Review of a minibinder against a DUF86 domain-containing protein

The binder covers a surface of the target, a DUF86 domain-containing protein, where helices and adjoining loops form a hydrophobic patch bordered by charged side chains. All structures and binding effects described here are computed predictions, not measurements.

Target sequence: MSKKGREITDYLNDILGSINDVKEFVSGMTYDAFAADKKTVNAVIRSLEVLGEATKHVPASFRNRHPNIPWNKMAGMRDVLIHDYMGVDLKTVWKVAQERLPEIKPLVEGVVSEKGNE

Starting binder sequence: MKISEKYLRKRFERKLKRRIKFNVWFADFQNSKGDKPIDPKDKKKIYKKILKKYLKKEDKLYKKFLKRYQ

Predicted structure:
Amino acid sequence: MSKKGREITDYLNDILGSINDVKEFVSGMTYDAFAADKKTVNAVIRSLEVLGEATKHVPASFRNRHPNIPWNKMAGMRDVLIHDYMGVDLKTVWKVAQERLPEIKPLVEGVVSEKGNE
Amino acid sequence: MKISEKYLRKRFERKLKRRIKFNVWFADFQNSKGDKPIDPKDKKKIYKKILKKYLKKEDKLYKKFLKRYQ
Repeated sequence: MSKKGREITDYLNDILGSINDVKEFVSGMTYDAFAADKKTVNAVIRSLEVLGEATKHVPASFRNRHPNIPWNKMAGMRDVLIHDYMGVDLKTVWKVAQERLPEIKPLVEGVVSEKGNE
Repeated sequence: MKISEKYLRKRFERKLKRRIKFNVWFADFQNSKGDKPIDPKDKKKIYKKILKKYLKKEDKLYKKFLKRYQ
């Protein structure tokens, strides 16, 4: 019988899902193709907003145990994006998608594995 | 001096300031370790680079901004 309540691992998996979605959305693209594709740009931005919202649900006590993960910055991402969507620097969004999120992914995966073993 | 020009210039400067702030925030997220802010020396370099980029484009960006009010 599956548990219906939301647990920390549910939010961690939502974070991972958002990262994986961004990877999929930009897969095989050049920056120029990405920048010209409004649908893909919007999908990436929305995935970053989902990542930020999921991060807000991870308790501070849990976040404090994993200081290598940029929890506060991830949680703040939604607030920044929804207030300044017209000012988005697509080159910076592209670097986040291509470089920063792949760096964060294994850190979050490690946290999920630790939680599952406990 | 026309009031409408002063008003539009003020609005443009607010929009530009937010865009610079957003890009500095994203650069911090991109380059930081955990929630630690990046090294202040590196942050100053990033800020100066972003500021220089937007000052170079300012006239072009302002002309584009003005087209919305034709």

The 70-residue binder meets this surface mainly through its first helix and the following loop. Each round mutates the current lead, the best design so far, and is judged against it.

Round 1. Phe29 to Ile with Asp35 to His gives a predicted loss. In the lead, Phe29 sits among target Met74, Met77, Val96 and Ile104, while Asp35 hydrogen-bonds to the target backbone from Trp71 to Lys73. The variant has no reliable pose, and either mutation could be responsible.

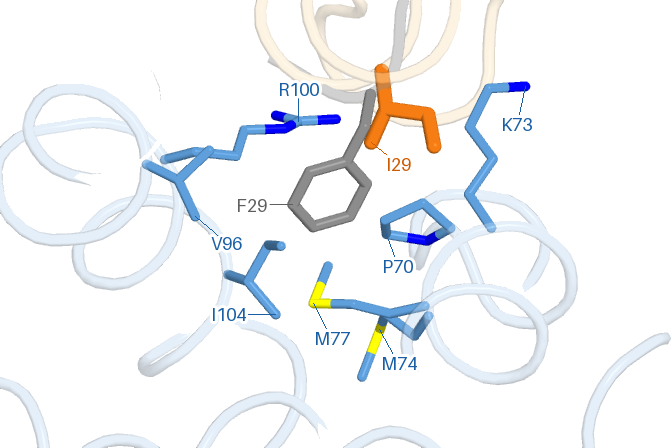
Phe29 to Ile, overlaid on the earlier pose near target Met74, Met77 and Val96, with the old side chain gray, the new orange and target residues blue. Here and below, any dashes link polar atoms that lie close in one sampled model; the text goes by what most predictions agree on, which may be fewer bonds.

Round 2. Phe22 to Tyr with Gly34 to Ser is predicted to strengthen binding, and both carry forward. Tyr22 keeps the ring's contact with target Val80, and loop residue Ser34 adds a backbone hydrogen bond to target Lys73. Binder Arg19 also gains a salt bridge to target Asp84, so the benefit may be partly indirect.

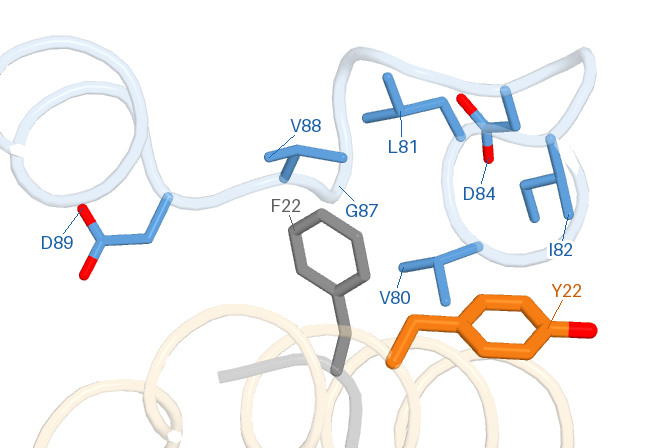
Phe22 to Tyr, with target Val80, Leu81 and Val88.

Round 3. Ala27 to Ile with Arg68 to Gln brings a large predicted loss. Ala27 only grazes target Thr92, and Arg68, in the second helix, has no steady partner. These contacts do not explain why the variant cannot be placed reliably.

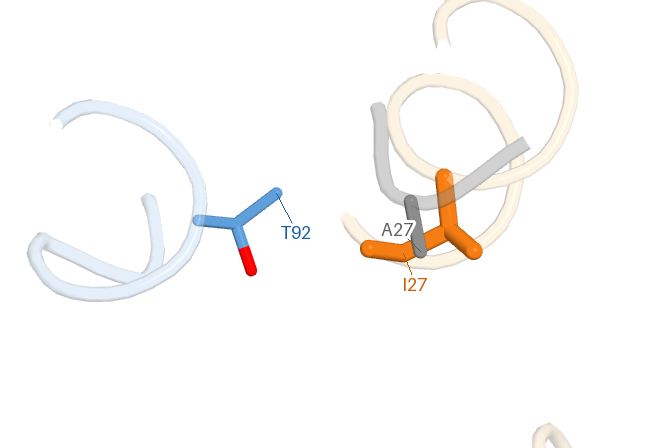
Ala27 to Ile, overlaid on the earlier pose beside target Thr92.

Round 4. With Phe26 to Met and Asp35 to His, the design is predicted to bind much more weakly. It gives up a ring lying against target Leu48, Met77 and Val93, along with the loop's hydrogen-bonding carboxylate. Its placement is uncertain, and the two effects cannot be separated.

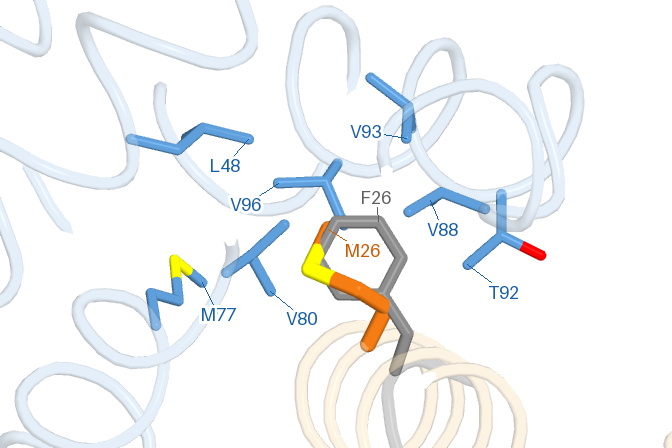
Phe26 to Met, with target Leu48, Met77 and Val93.

Round 5. Phe26 to Tyr with Lys36 to Asn is predicted to weaken binding sharply, leaving no dependable pose. Lys36 bonds to target Lys73 through its backbone, which Asn could also supply. A hydroxyl buried in the hydrophobic patch therefore seems the likelier cost.

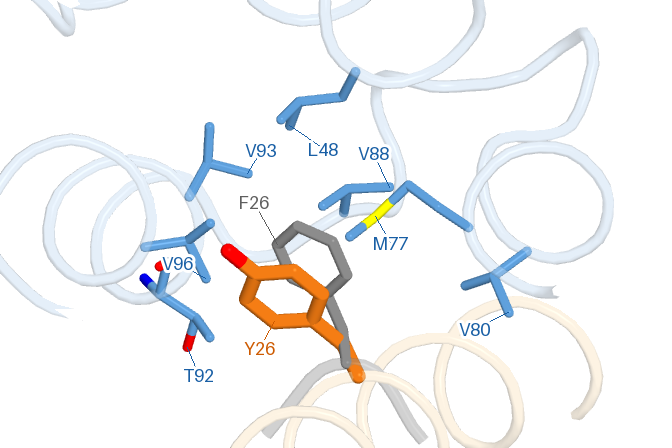
Phe26 to Tyr, overlaid on the earlier pose near target Leu48, Val88 and Val93.

Round 6. Trp25 to Lys with Phe26 to Leu yields a large predicted gain and becomes the current lead. Trp25 lay across target Lys73, Gly76, Met77 and Val80; Lys25 keeps Gly76 and forms a salt bridge with target Asp79. Leu26 covers less than Phe, resting on target Thr92 and Val93, while binder Lys15 and Arg19 gain contact with target Met86. Charge pairing and reduced bulk may seat the helix better, though neither mutation is tested alone.

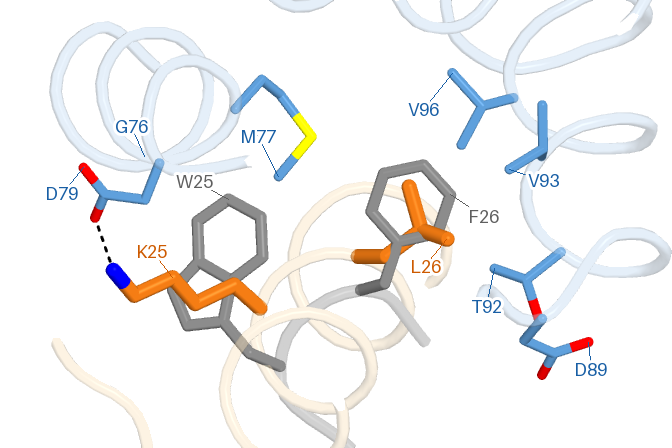
Trp25 to Lys and Phe26 to Leu, with target Gly76, Asp79, Thr92 and Val93.

Round 7. Arg19 to Gln with Phe29 to His produces a large predicted loss, with no clear binding mode. Gln cannot reproduce Arg19's salt bridge to target Asp84, and His is a more polar ring for the hydrophobic site that Phe29 fills. Both may contribute.

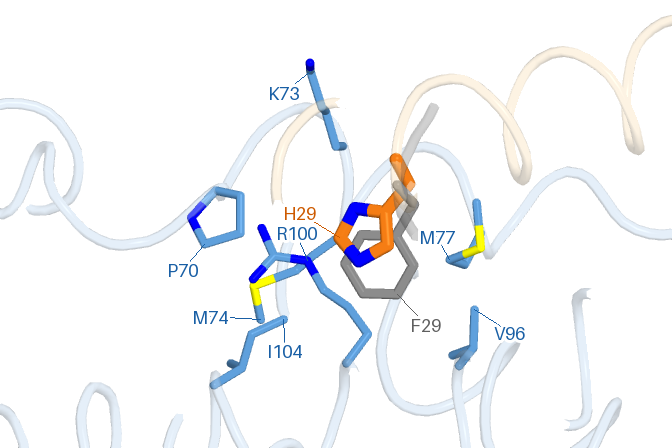
Phe29 to His, overlaid on the earlier pose near target Met74, Val96 and Ile104.

Round 8. Tyr22 to Asp with Phe65 to Tyr is predicted to weaken binding greatly. Tyr22 lies against target Met77, Val80 and Val88, whereas Phe65 merely brushes target Met86. A charge on that nonpolar surface is the more plausible cause, although there is no trustworthy pose to inspect.

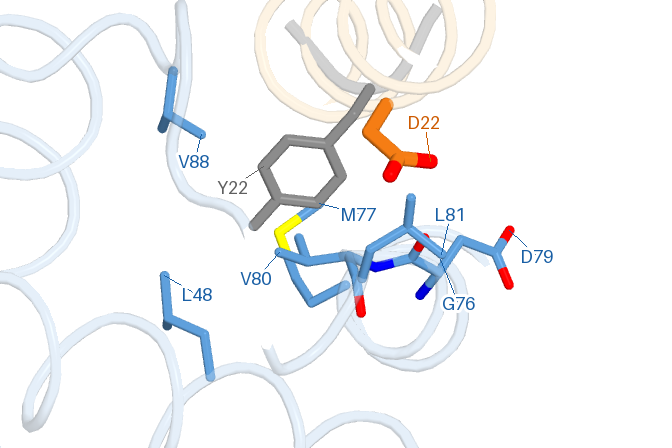
Tyr22 to Asp, overlaid on the earlier pose near target Met77, Val80 and Val88.

Round 9. The variant with Tyr22 to Arg and Phe29 to Met is predicted to bind far more weakly. Both rings flanking target Met77 are removed, and no convincing placement remains. Flexible chains may be poor substitutes for that aromatic packing.

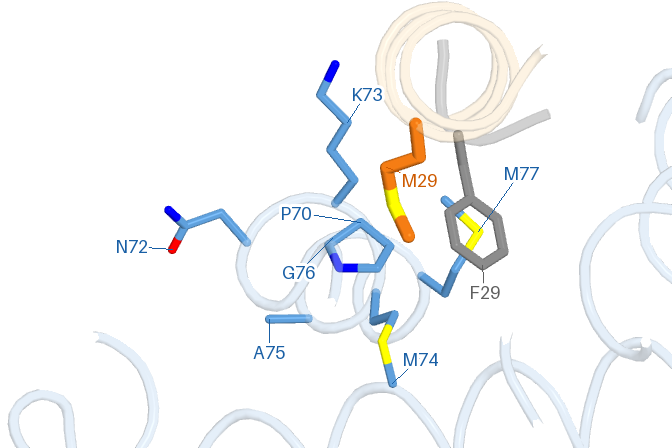
Phe29 to Met, overlaid on the earlier pose near target Lys73, Met74 and Met77.

Round 10. Ser34 to Trp with Leu61 to Trp is a predicted loss. Trp34 trades the backbone hydrogen bond to target Lys73 for contact with target Asn68, and binder Ser32 also loses its bond to that lysine. Trp61 lies on target Met86 and Gly87, where Leu made little contact. The added packing apparently fails to offset a disturbed loop.

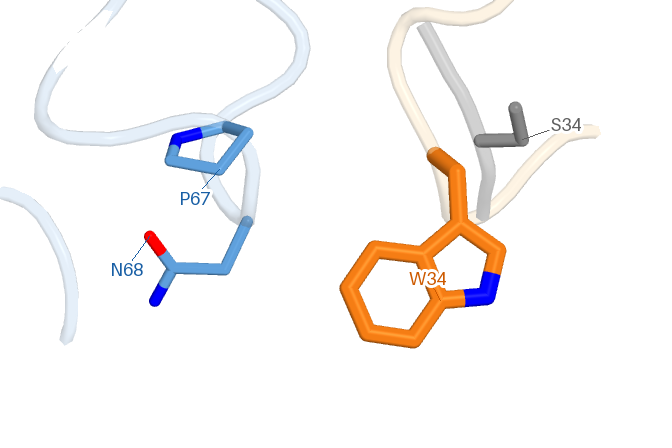
Ser34 to Trp, with target Pro67 and Asn68.

Round 11. Ala27 to Asp with Lys33 to Ser leaves predicted binding about the same, so the lead stands. Position 27 stays at the fringe of target Thr92. Ser33 gives up a salt bridge to target Glu103 but removes a positive charge near target Arg100, effects that may cancel.

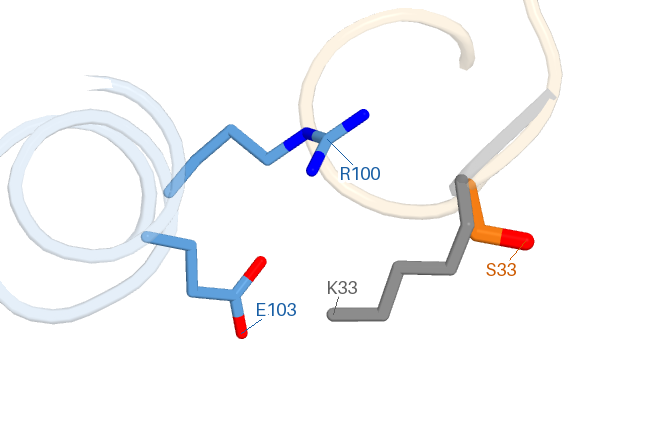
Lys33 to Ser, with target Arg100 and Glu103.

Round 12. Leu26 to Phe with Arg68 to Ala causes a large predicted loss and an uncertain pose. Phe26 fitted earlier leads alongside Trp25, so any crowding near target Thr92 and Val93 would depend on context. Arg68 only skims target His83 and Asp84, yet it is also replaced in round 3 and cannot be dismissed.

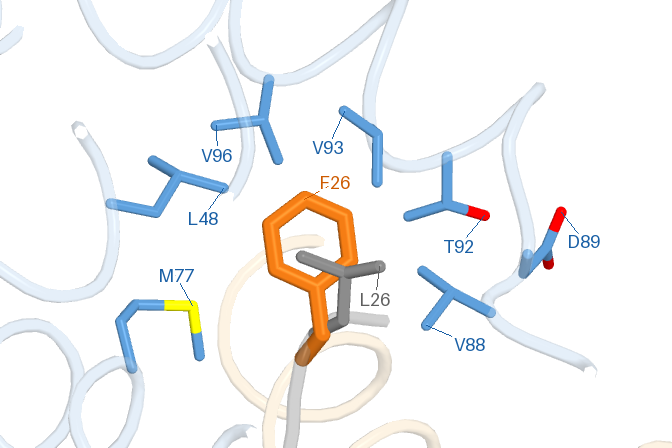
Leu26 to Phe, overlaid on the earlier pose near target Thr92, Val93 and Val96.

Round 13. With Gln30 to Ala and Tyr54 to Leu, the design is predicted to bind more tightly and becomes the current lead. Ala30 keeps contact with target Lys95 but drops hydrogen bonds to target Val96 and Glu99. Leu54, in the second helix, still touches target Gly87 without bonding to its backbone. Binder Asn31 gains a hydrogen bond to target Lys95, but the contacts do not fully explain the result.

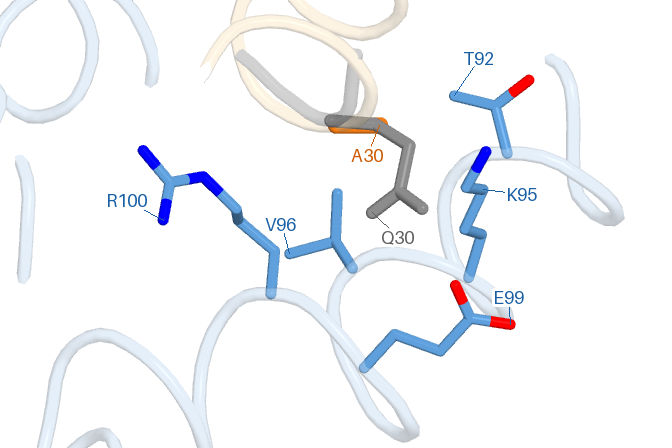
Gln30 to Ala, with target Lys95, Val96 and Glu99.

Round 14. Asn31 to His with Ser34 to His makes essentially no predicted difference, and neither is kept. His31 rests against target Lys95 instead of hydrogen-bonding to it, and His34 loses the backbone bond to target Lys73. Neither bond appears indispensable.

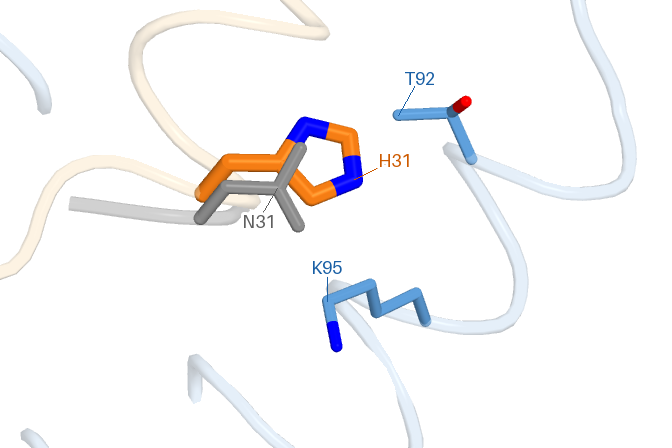
Asn31 to His, with target Thr92 and Lys95.

Round 15. Phe12 to Ile with Ala30 to Leu is predicted to weaken binding severely, and the pose is unresolved. Ile may not match Phe12's contact with target Met86. Branched Leu may fit poorly beside target Lys95, though size alone is an unlikely cause, since Gln was accommodated there.

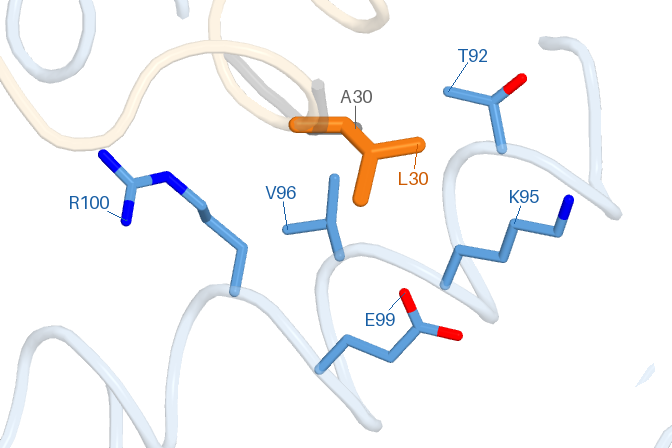
Ala30 to Leu, overlaid on the earlier pose near target Lys95, Val96 and Glu99.

Round 16. Lys15 to Leu with Asp28 to Glu results in a predicted loss. Leu15 still touches target Met86 and Glu28 still touches target Lys73, but the respective salt bridges to target Asp84 and Lys73 disappear. Losing those charge pairs is the probable cost.

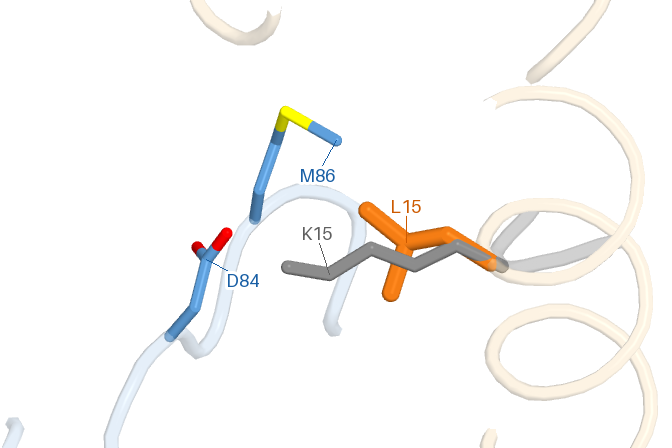
Lys15 to Leu, with target Asp84 and Met86.

The best design comes from round 13 and is predicted to bind far more tightly than the start, with a well-defined modelled interface. It carries Phe22 to Tyr, Trp25 to Lys, Phe26 to Leu, Gln30 to Ala, Gly34 to Ser and Tyr54 to Leu.

Final binder sequence: MKISEKYLRKRFERKLKRRIKYNVKLADFANSKSDKPIDPKDKKKIYKKILKKLLKKEDKLYKKFLKRYQ

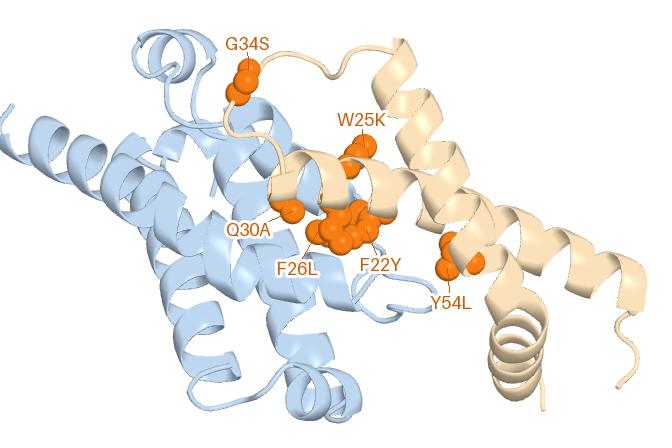
The whole final complex, with the target pale blue, the binder pale orange and side chains that differ from the start as orange spheres.

Because mutations come in pairs, preferences at single positions remain inferences. The predictions favor a first helix that presents Tyr22, Leu26 and Phe29 to the hydrophobic patch around target Met77, Val80, Val93 and Val96. Around it, they favor complementary charges: binder Lys15 and Arg19 for target Asp84, binder Lys25 for target Asp79, and binder Asp28 for target Lys73. Binder Phe12 covers target Met86, while binder Asp35 holds the loop against the target backbone; Ala suits position 30 and Leu position 54.

The changes to avoid, by these predictions, are a charge at binder position 22, Tyr or Met at 26, Leu at 30, Trp at 34, and the removal of Phe29, Asp35 or the salt bridges to target Asp84. Binder Arg68 is also best retained, despite its slight contact.